How does a small protein grip a surface where oily side chains sit among charged ones? This site on 2-amino-4-hydroxy-6-hydroxymethyldihydropteridine pyrophosphokinase, from unclassified Ignavibacteria, poses that problem to a 75-residue minibinder. Every structure and outcome here is computed, and none is measured.

Target sequence: MAQAKKHISYIGFGSNLGDRFSYLQKAVQLIEDSPGCRIVQLSSVYETKPFGIKEQENFLNGALELETDLELHLLLDFLKGIEHRLGRRKREKWDCREIDLDILFYDELVFSDDRVTVPHPYISVRDFVLIPLCEIAPGFFHPKLQISICDIVLQENEQYVIKIFSSPKSLKETYGLAK

Starting binder: MKYELEITFKNGEEVTLIAEKLDDGYLRATIIEEGYEPLEFIEKNQESLFWLIKFYFRTMGENVEEVLEKIDFEN

In silico complex, binder last:
């Protein structure tokens, strides 16, 4: 990794299977322990209604600001490794997740290929993405939509957030993992 | 070019690592563990691919440095 460049990326996180909060804490720890990655900010954790299949458990959702020297596709594979490490055995085709980690922004890049799209399309159409983002990045400008993210207005059918589940401080409080 | 390696963990579990160079010059690693979907990494160079593989196995408490020494896409 010669001549690493620092990047600012926003990562959305979610869990709706098992001990949802514990999975989020483990994901935060794995990111924090990785060389070249530093979590700059964590949002509150929100409890949200499941998208799609009605019989799913509620999600816990949030967002984090990441300073990283990982390039976009390397960052993508890094997050996939964490999701896989924390996932249980093979899943049937239900949309239940121990942990989801999504790249929301990568610097001000507008890019899409068969593996990744940034800015993430959910930012402007899902409040479980937008609300945590606005909390930690109130001045951030959406490079494609040309609007501050906090000025994005969502429709009633794009609202899933029920309540705040916990503060960002609680995500970093892990007995036995903090040293 | 393709390598297929078996990794035996301290607890006796076995994992298959497949590392290959693709037609477009990208490198792919596939990690196959019983009971899990295959995990796939696709990176443009060996340094990045090895970093990911080492990271992944380190989260499981395993050191794969010697296994990766058997793989060379760059000389």
């Amino acid at each position: 990794m010669a001549q690493a460049k620092k990047h600012i990326s926003y990562i959305g996180f979610g869990s709706n299977l098992g001990d949802r909060f514990s999975y989020l804490q483990k994901a935060v720890q794995l990111i924090e322990d990785s060389p070249g990655c530093r979590i700059v900010q964590l949002s509150s954790v929100y409890e949200t209604k499941p998208f799609g299949i009605k019989e799913q458990e509620n999600f816990l959702n949030g967002a984090l600001e990441l300073e990283t020297d990982l390039e976009l596709h390397l960052l993508l594979d890094f997050l996939k490794g964490i999701e896989h490490r924390l996932g249980r055995r093979k899943r049937e085709k239900w949309d239940c997740r121990e942990i989801d980690l999504d790249i929301l922004f990568y610097d001000e890049l507008v890019f899409s290929d068969d593996r990744v799209t940034v800015p993430h399309p959910y930012i402007s159409v899902r409040d479980f993405v937008l609300i945590p983002l606005c909390e930690i990045a109130p001045g951030f400008f959406h490079p494609k939509l040309q609007i501050s993210i906090c000025d994005i207005v969502l429709q009633e059918n794009e609202q899933y957030v029920i309540k705040i589940f916990s503060s960002p401080k609680s995500l970093k409080e892990t007995y036995g993992l903090a040293k | 070019m393709k390598y297929e390696l078996e990794i035996t963990f301290k607890n006796g579990e076995e994992v298959t690592l497949i590392a290959e160079k693709l037609d477009d010059g990208y490198l792919r690693a596939t990690i196959i563990e019983e009971g899990y979907e295959p995990l796939e990494f696709i990176e443009k160079n060996q340094e990045s691919l090895f970093w990911l593989i080492k990271f992944y196995f380190r989260t499981m408490g395993e050191n794969v440095e010697e296994v990766l020494e058997k793989i060379d896409f760059e000389n």

The binder lays its fourth strand and first helix against the target helix running through Leu74, Asp77, Phe78, Gly81, His84 and Arg85. Each step edits the template, the best binder so far.

## Step 1: Strand, loop and helix

What happens if we change leucine 39 to alanine, lysine 44 to methionine and threonine 59 to isoleucine? The predicted binder is far poorer. Ala39 no longer reaches target Gly81, Met44 gives up a salt bridge to target Glu71, and Ile59 loses the hydrogen bonds to target Arg85. New salt bridges elsewhere apparently cannot compensate.

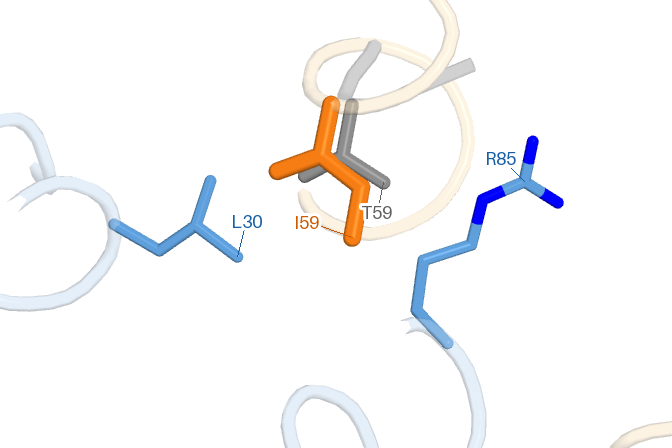
Threonine 59 to isoleucine beside Leu30 and Arg85, with the old side chain gray, the new orange and target residues blue. In every panel, a dashed line is a polar contact in that particular model; only those that persist from model to model count as bonds in the text.

## Step 2: Exchanging rings

How about glutamate 33 to histidine, isoleucine 42 to tyrosine and tryptophan 51 to phenylalanine? Predicted stability hardly moves, so the template stays. Loop position 33 contributes little contact either way, and Tyr42 keeps the strand's backbone bonds. The smaller ring at helix position 51 holds target Leu70 but leaves Phe78.

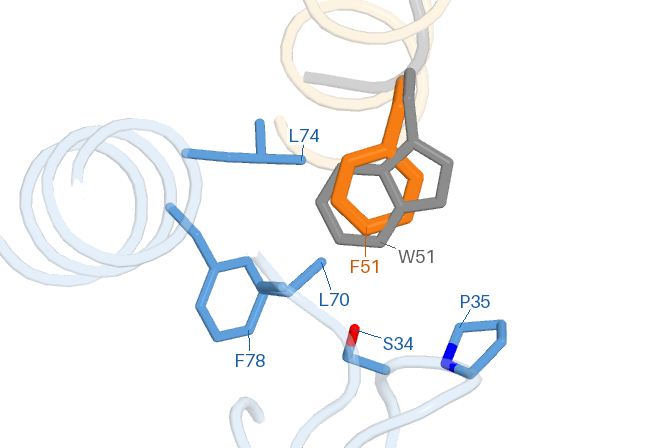
Tryptophan 51 to phenylalanine near target Leu70 and Phe78.

## Step 3: Two acids

Can we neutralize two acids, glutamate 43 to asparagine and glutamate 47 to alanine? Doing so is predicted to destabilize the complex. On the strand, the shorter Asn43 only grazes target Leu74, and neighboring Ile42 loses its bond to target Arg115. On the helix, Ala47 lets go of target Met1.

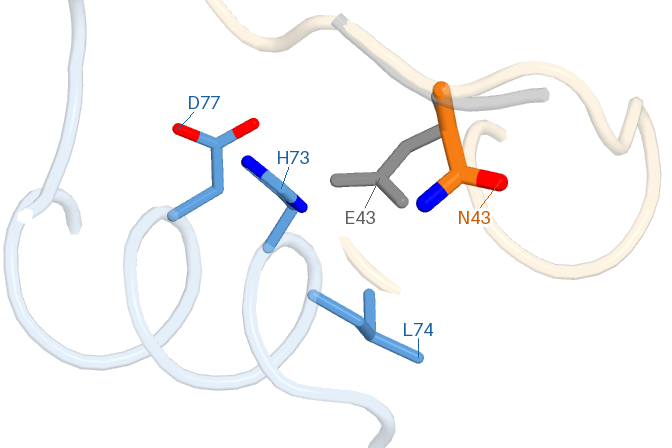
Glutamate 43 to asparagine near target Leu74 and Asp77.

## Step 4: Shorter side chains

What of glutamate 33 to asparagine with glutamate 43 to aspartate? Predicted binding is about level, and neither edit is kept. Asp43 also withdraws from target Leu74, while Asn33 finds no lasting partner. A new backbone bond between binder Glu37 and target Arg88 may offset the loss.

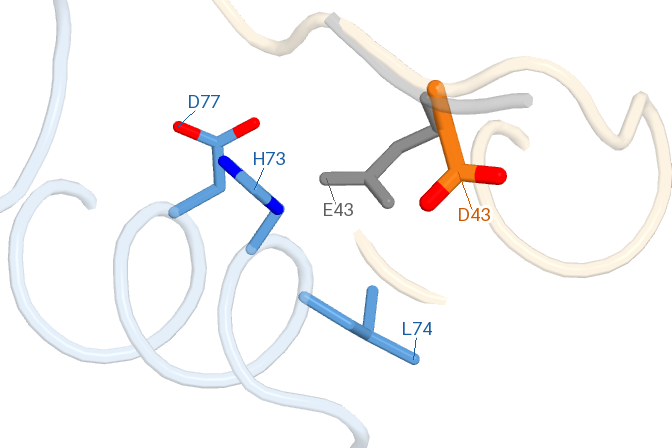
Glutamate 43 to aspartate near target Leu74 and Asp77.

## Step 5: Like for like

Do isoleucine 42 to leucine, lysine 54 to arginine and methionine 60 to leucine matter? Together they are predicted to stabilize the complex, and all enter the template. Leu42 keeps its backbone bonds to target Asp77 and Arg115 and now also rests against that arginine. On the helix, Arg54 has no steady partner and Leu60 still meets target Arg85. The added packing may help, but no edit is tested alone.

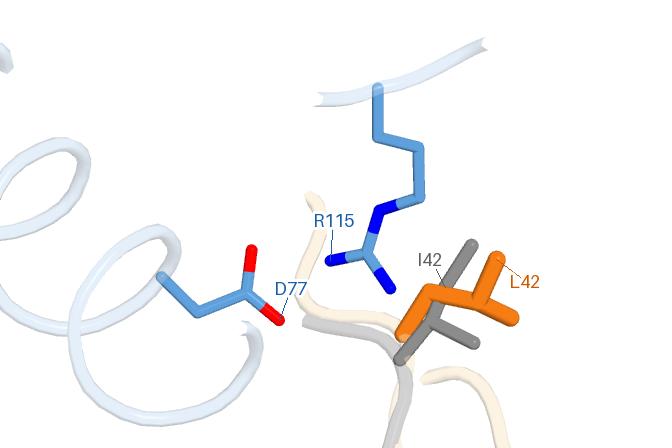
Isoleucine 42 to leucine near target Asp77 and Arg115.

## Step 6: More bulk

Is there room for leucine 42 to phenylalanine and serine 48 to arginine? This is a much poorer predicted binder. Phe42 still meets target Arg115, and Arg48, on the helix, still meets target Leu74, so the contacts leave the drop unexplained.

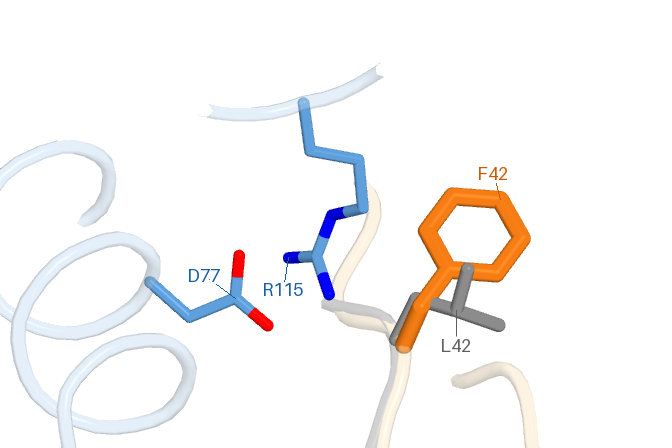
Leucine 42 to phenylalanine near target Asp77 and Arg115.

## Step 7: Branching

What follows from glutamate 43 to isoleucine and threonine 59 to serine? Strong destabilization is predicted. Ile43 removes a like charge beside target Asp77 and keeps touching Leu74. Ser59, however, loses threonine's packing against target Leu30 and Arg85 and its side-chain hydrogen bond, suggesting that the methyl group helps seat the hydroxyl.

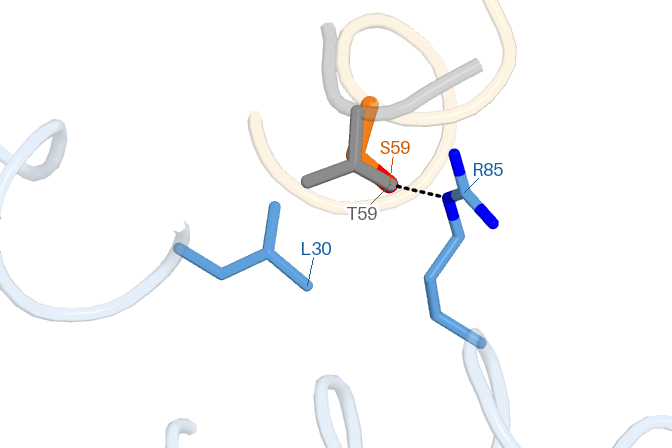
Threonine 59 to serine near target Leu30 and Arg85.

## Step 8: Where the strand begins

Does polarity suit this spot, with proline 38 to aspartate and leucine 39 to glutamine? The pair makes a far poorer predicted binder. Both hydrogen-bond to target His84, but leucine's packing over Lys80 and Gly81 goes, as do strand backbone bonds to Lys80 and Asp77. The hollow that glycine leaves on a helix probably prefers a nonpolar cover.

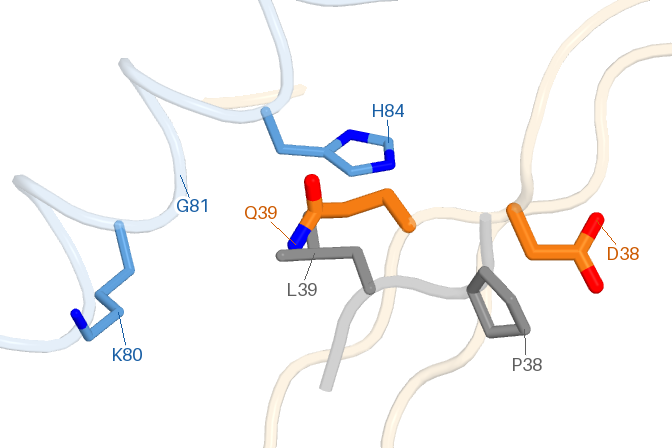
Proline 38 to aspartate and leucine 39 to glutamine near target Lys80, Gly81 and His84.

## Step 9: Reversing a charge

What do glycine 35 to glutamine, glutamate 43 to arginine and arginine 58 to leucine do? They are predicted to destabilize the complex severely. Positions 35 and 58 only skim the target in the template, and Arg43 might have paired with target Asp77. The variant cannot be placed reliably, leaving the cause open.

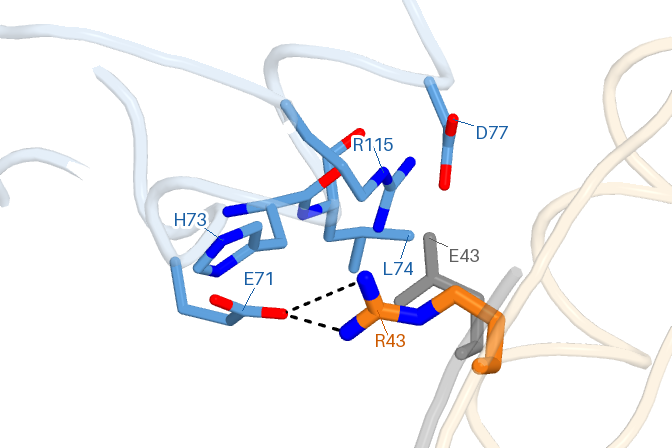
Glutamate 43 to arginine near target Leu74, Asp77 and Arg115.

## Step 10: Nonpolar replacements

How do glutamate 33 to isoleucine, glutamate 43 to alanine and serine 48 to valine fare? Predicted binding is far poorer, with no trustworthy docking. The template's Glu43 and Ser48 both touch target Leu74, so shortening one and branching the other may spoil that fit.

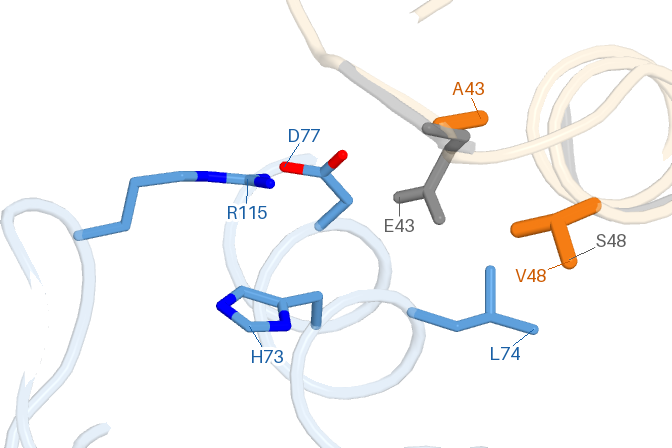
Glutamate 43 to alanine and serine 48 to valine, overlaid on the template's pose near target Leu74.

## Step 11: Along the loop and strand

And tyrosine 36 to valine, leucine 39 to lysine and glutamate 43 to aspartate? Marked destabilization is predicted, and the binder's position becomes uncertain. The edits remove a ring from target His84 and Arg88 and would put positive charge near target Lys80, either of which could hurt.

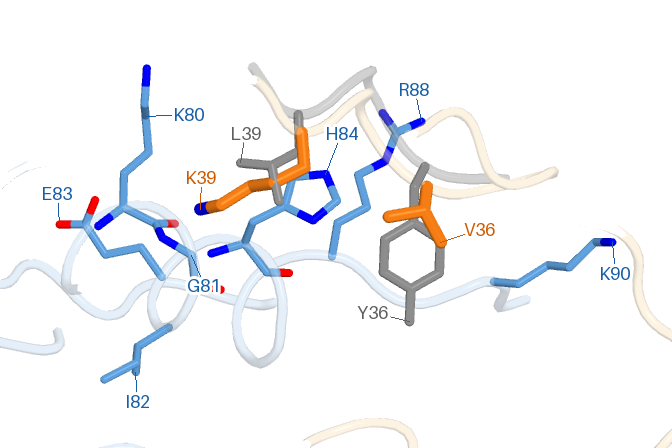
Leucine 39 to lysine and tyrosine 36 to valine, overlaid on the template's pose near target Lys80, His84 and Arg88.

## Step 12: An amide and a ring

What if glutamate 43 to glutamine joins tryptophan 51 to phenylalanine? We get a better predicted binder, which becomes the template. Gln43 keeps glutamate's reach to target Leu74, and hydrogen-bonds to Asp77 and the backbone of His73. Phe51 again holds target Leu70 alone, while binder Phe55 and Arg58 gain contacts with target Ser34 and Asp33. Trading repulsion for hydrogen bonds plausibly helps, though neither edit is isolated.

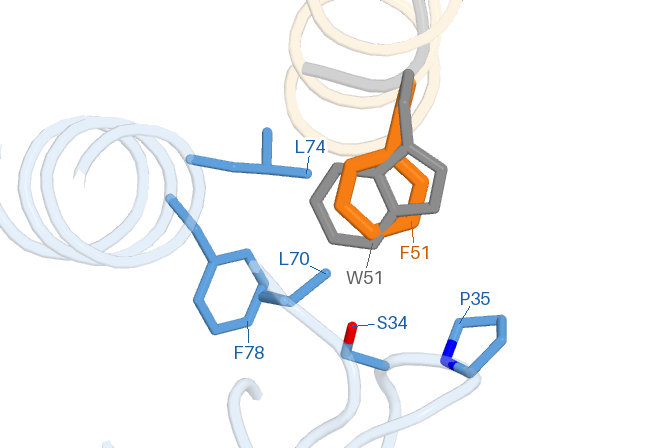
Tryptophan 51 to phenylalanine near target Ser34, Leu70 and Phe78.

## Step 13: Mid-helix

What comes of glutamate 37 to alanine and leucine 52 to glutamine? The complex is predicted to be far less stable, with no dependable arrangement. Loop residue Glu37 only brushes the target, whereas Leu52 nestles against target Leu74 and Phe78, where an amide would probably be costly to bury.

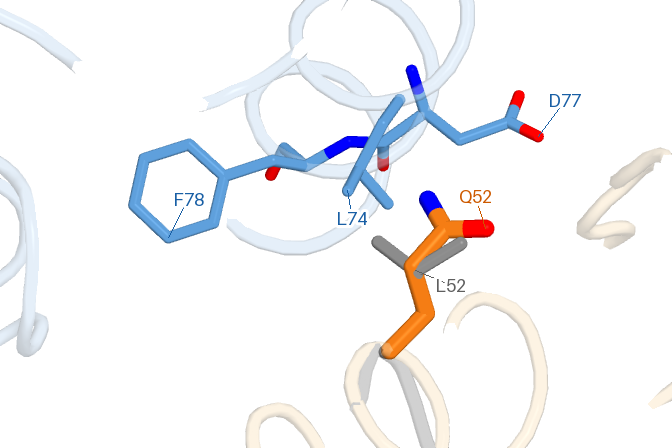
Leucine 52 to glutamine, overlaid on the template's pose near target Leu74, Asp77 and Phe78.

## Step 14: Mid-strand and helix end

Where do phenylalanine 41 to serine, leucine 42 to glutamate and threonine 59 to alanine lead? They give a much poorer predicted binder. Ser41 gains a hydrogen bond to target Asp77, but Glu42 loses the backbone bonds to Asp77 and Arg115. Ala59, lacking a hydroxyl, scarcely reaches target Leu30 and Arg85.

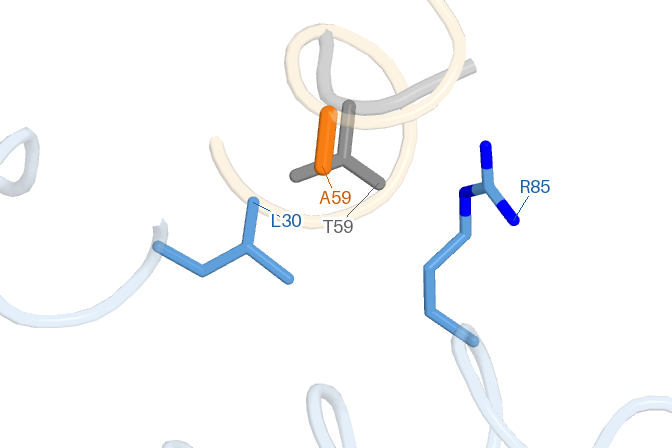
Threonine 59 to alanine near target Leu30 and Arg85.

## Step 15: Flexible side chains

Would you make glutamine 43 to methionine and tyrosine 56 to arginine? They are predicted to destabilize the complex greatly, leaving no credible placement. Methionine cannot donate glutamine's hydrogen bonds. The helix also loses a ring lying across target Gly81, His84 and Arg85, and that last residue may repel the incoming arginine.

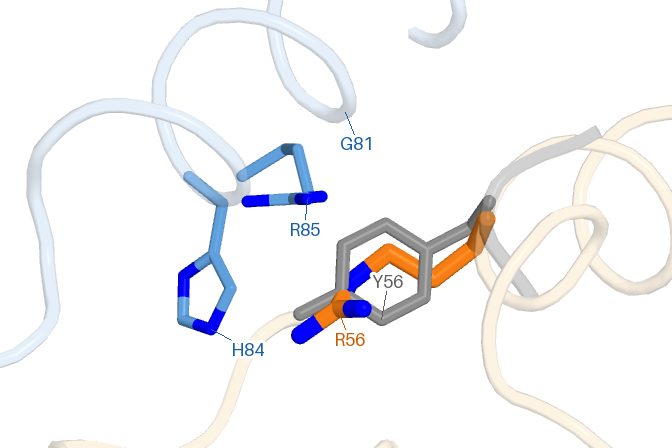
Tyrosine 56 to arginine, overlaid on the template's pose near target Gly81, His84 and Arg85.

## Step 16: Rings for leucines

What about glutamate 37 to glutamine, leucine 42 to histidine and leucine 52 to tyrosine? The predicted binder is far poorer, and its contacts are too uncertain to read. Tyrosine may be too large for leucine's place against target Leu74 and Phe78.

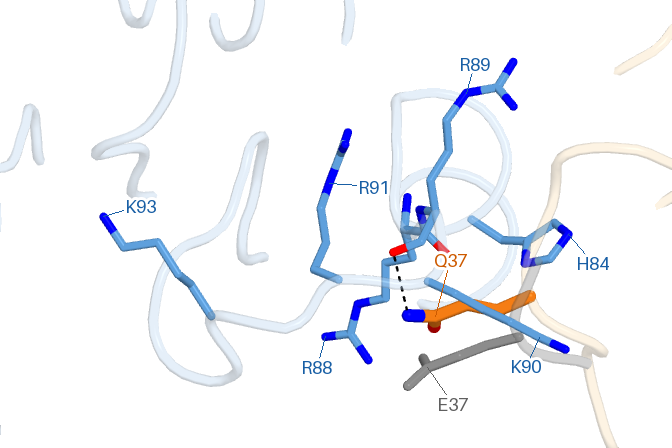
Glutamate 37 to glutamine near target His84 and Arg88.

## Step 17: Small trims

Does the interface notice tyrosine 36 to phenylalanine and glutamate 40 to aspartate? Predicted stability is essentially unchanged, and the template stands. Phe36, in the loop, keeps target Arg89 and adds Arg88. Position 40 bonds to target Lys80 through its backbone, which aspartate also supplies.

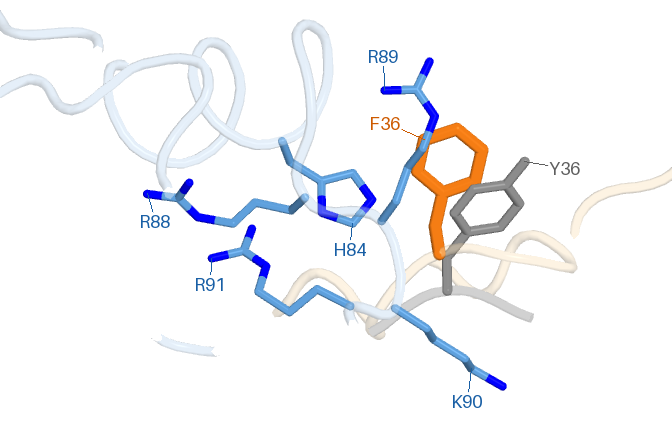
Tyrosine 36 to phenylalanine near target Arg88 and Arg89.

## Step 18: Two branches and an acid

What results from leucine 39 to valine, leucine 42 to isoleucine and threonine 59 to aspartate? This set is predicted to destabilize the complex sharply. Asp59 forms a salt bridge with target Arg85 but leaves Leu30. Val39 falls short of target Lys80 and Gly81, and Ile42 stops packing against target Arg115. The charge pair seemingly cannot repay the lost fit.

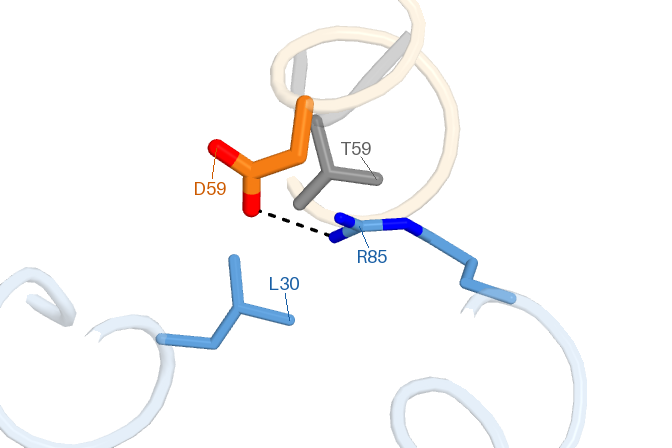
Threonine 59 to aspartate near target Leu30 and Arg85.

## What this target wants

The best design comes from step 12 and carries Leu42, Gln43, Phe51, Arg54 and Leu60.

Final binder: MKYELEITFKNGEEVTLIAEKLDDGYLRATIIEEGYEPLEFLQKNQESLFFLIRFYFRTLGENVEEVLEKIDFEN

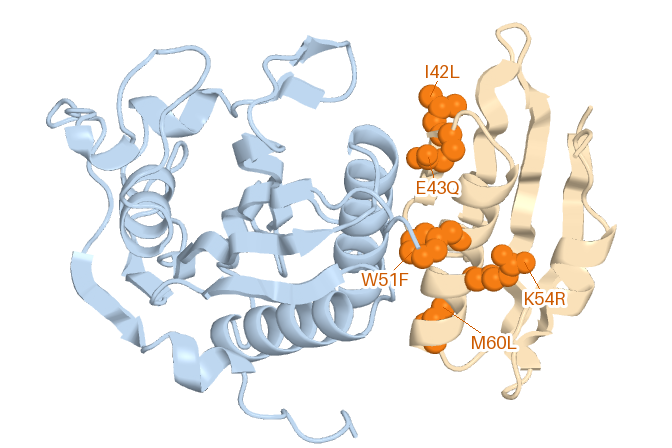
The final complex, with the target pale blue, the binder pale orange and side chains that differ from the start as orange spheres.

The predictions favor a strand whose backbone bonds to target Asp77, Lys80 and Arg115. Along it, they favor leucine at 39 over target Gly81, phenylalanine at 41, leucine at 42, and glutamine at 43, long enough to reach target Leu74 and able to bond to Asp77.

On the binder's helix, they favor Leu52 and Phe55 against the oily patch around target Phe78, Tyr56 across target Gly81 and His84, and Thr59 both packing and hydrogen-bonding at target Arg85. Positions 36 and 51 accept phenylalanine, and 40 accepts a shorter acid.

Because the edits come in groups, the cautions are inferences: avoid shrinking or adding polarity at 39, replacing Leu52, Tyr56 or Thr59, and enlarging Ser48. New polar bonds appear to improve predicted binding only when the central packing survives.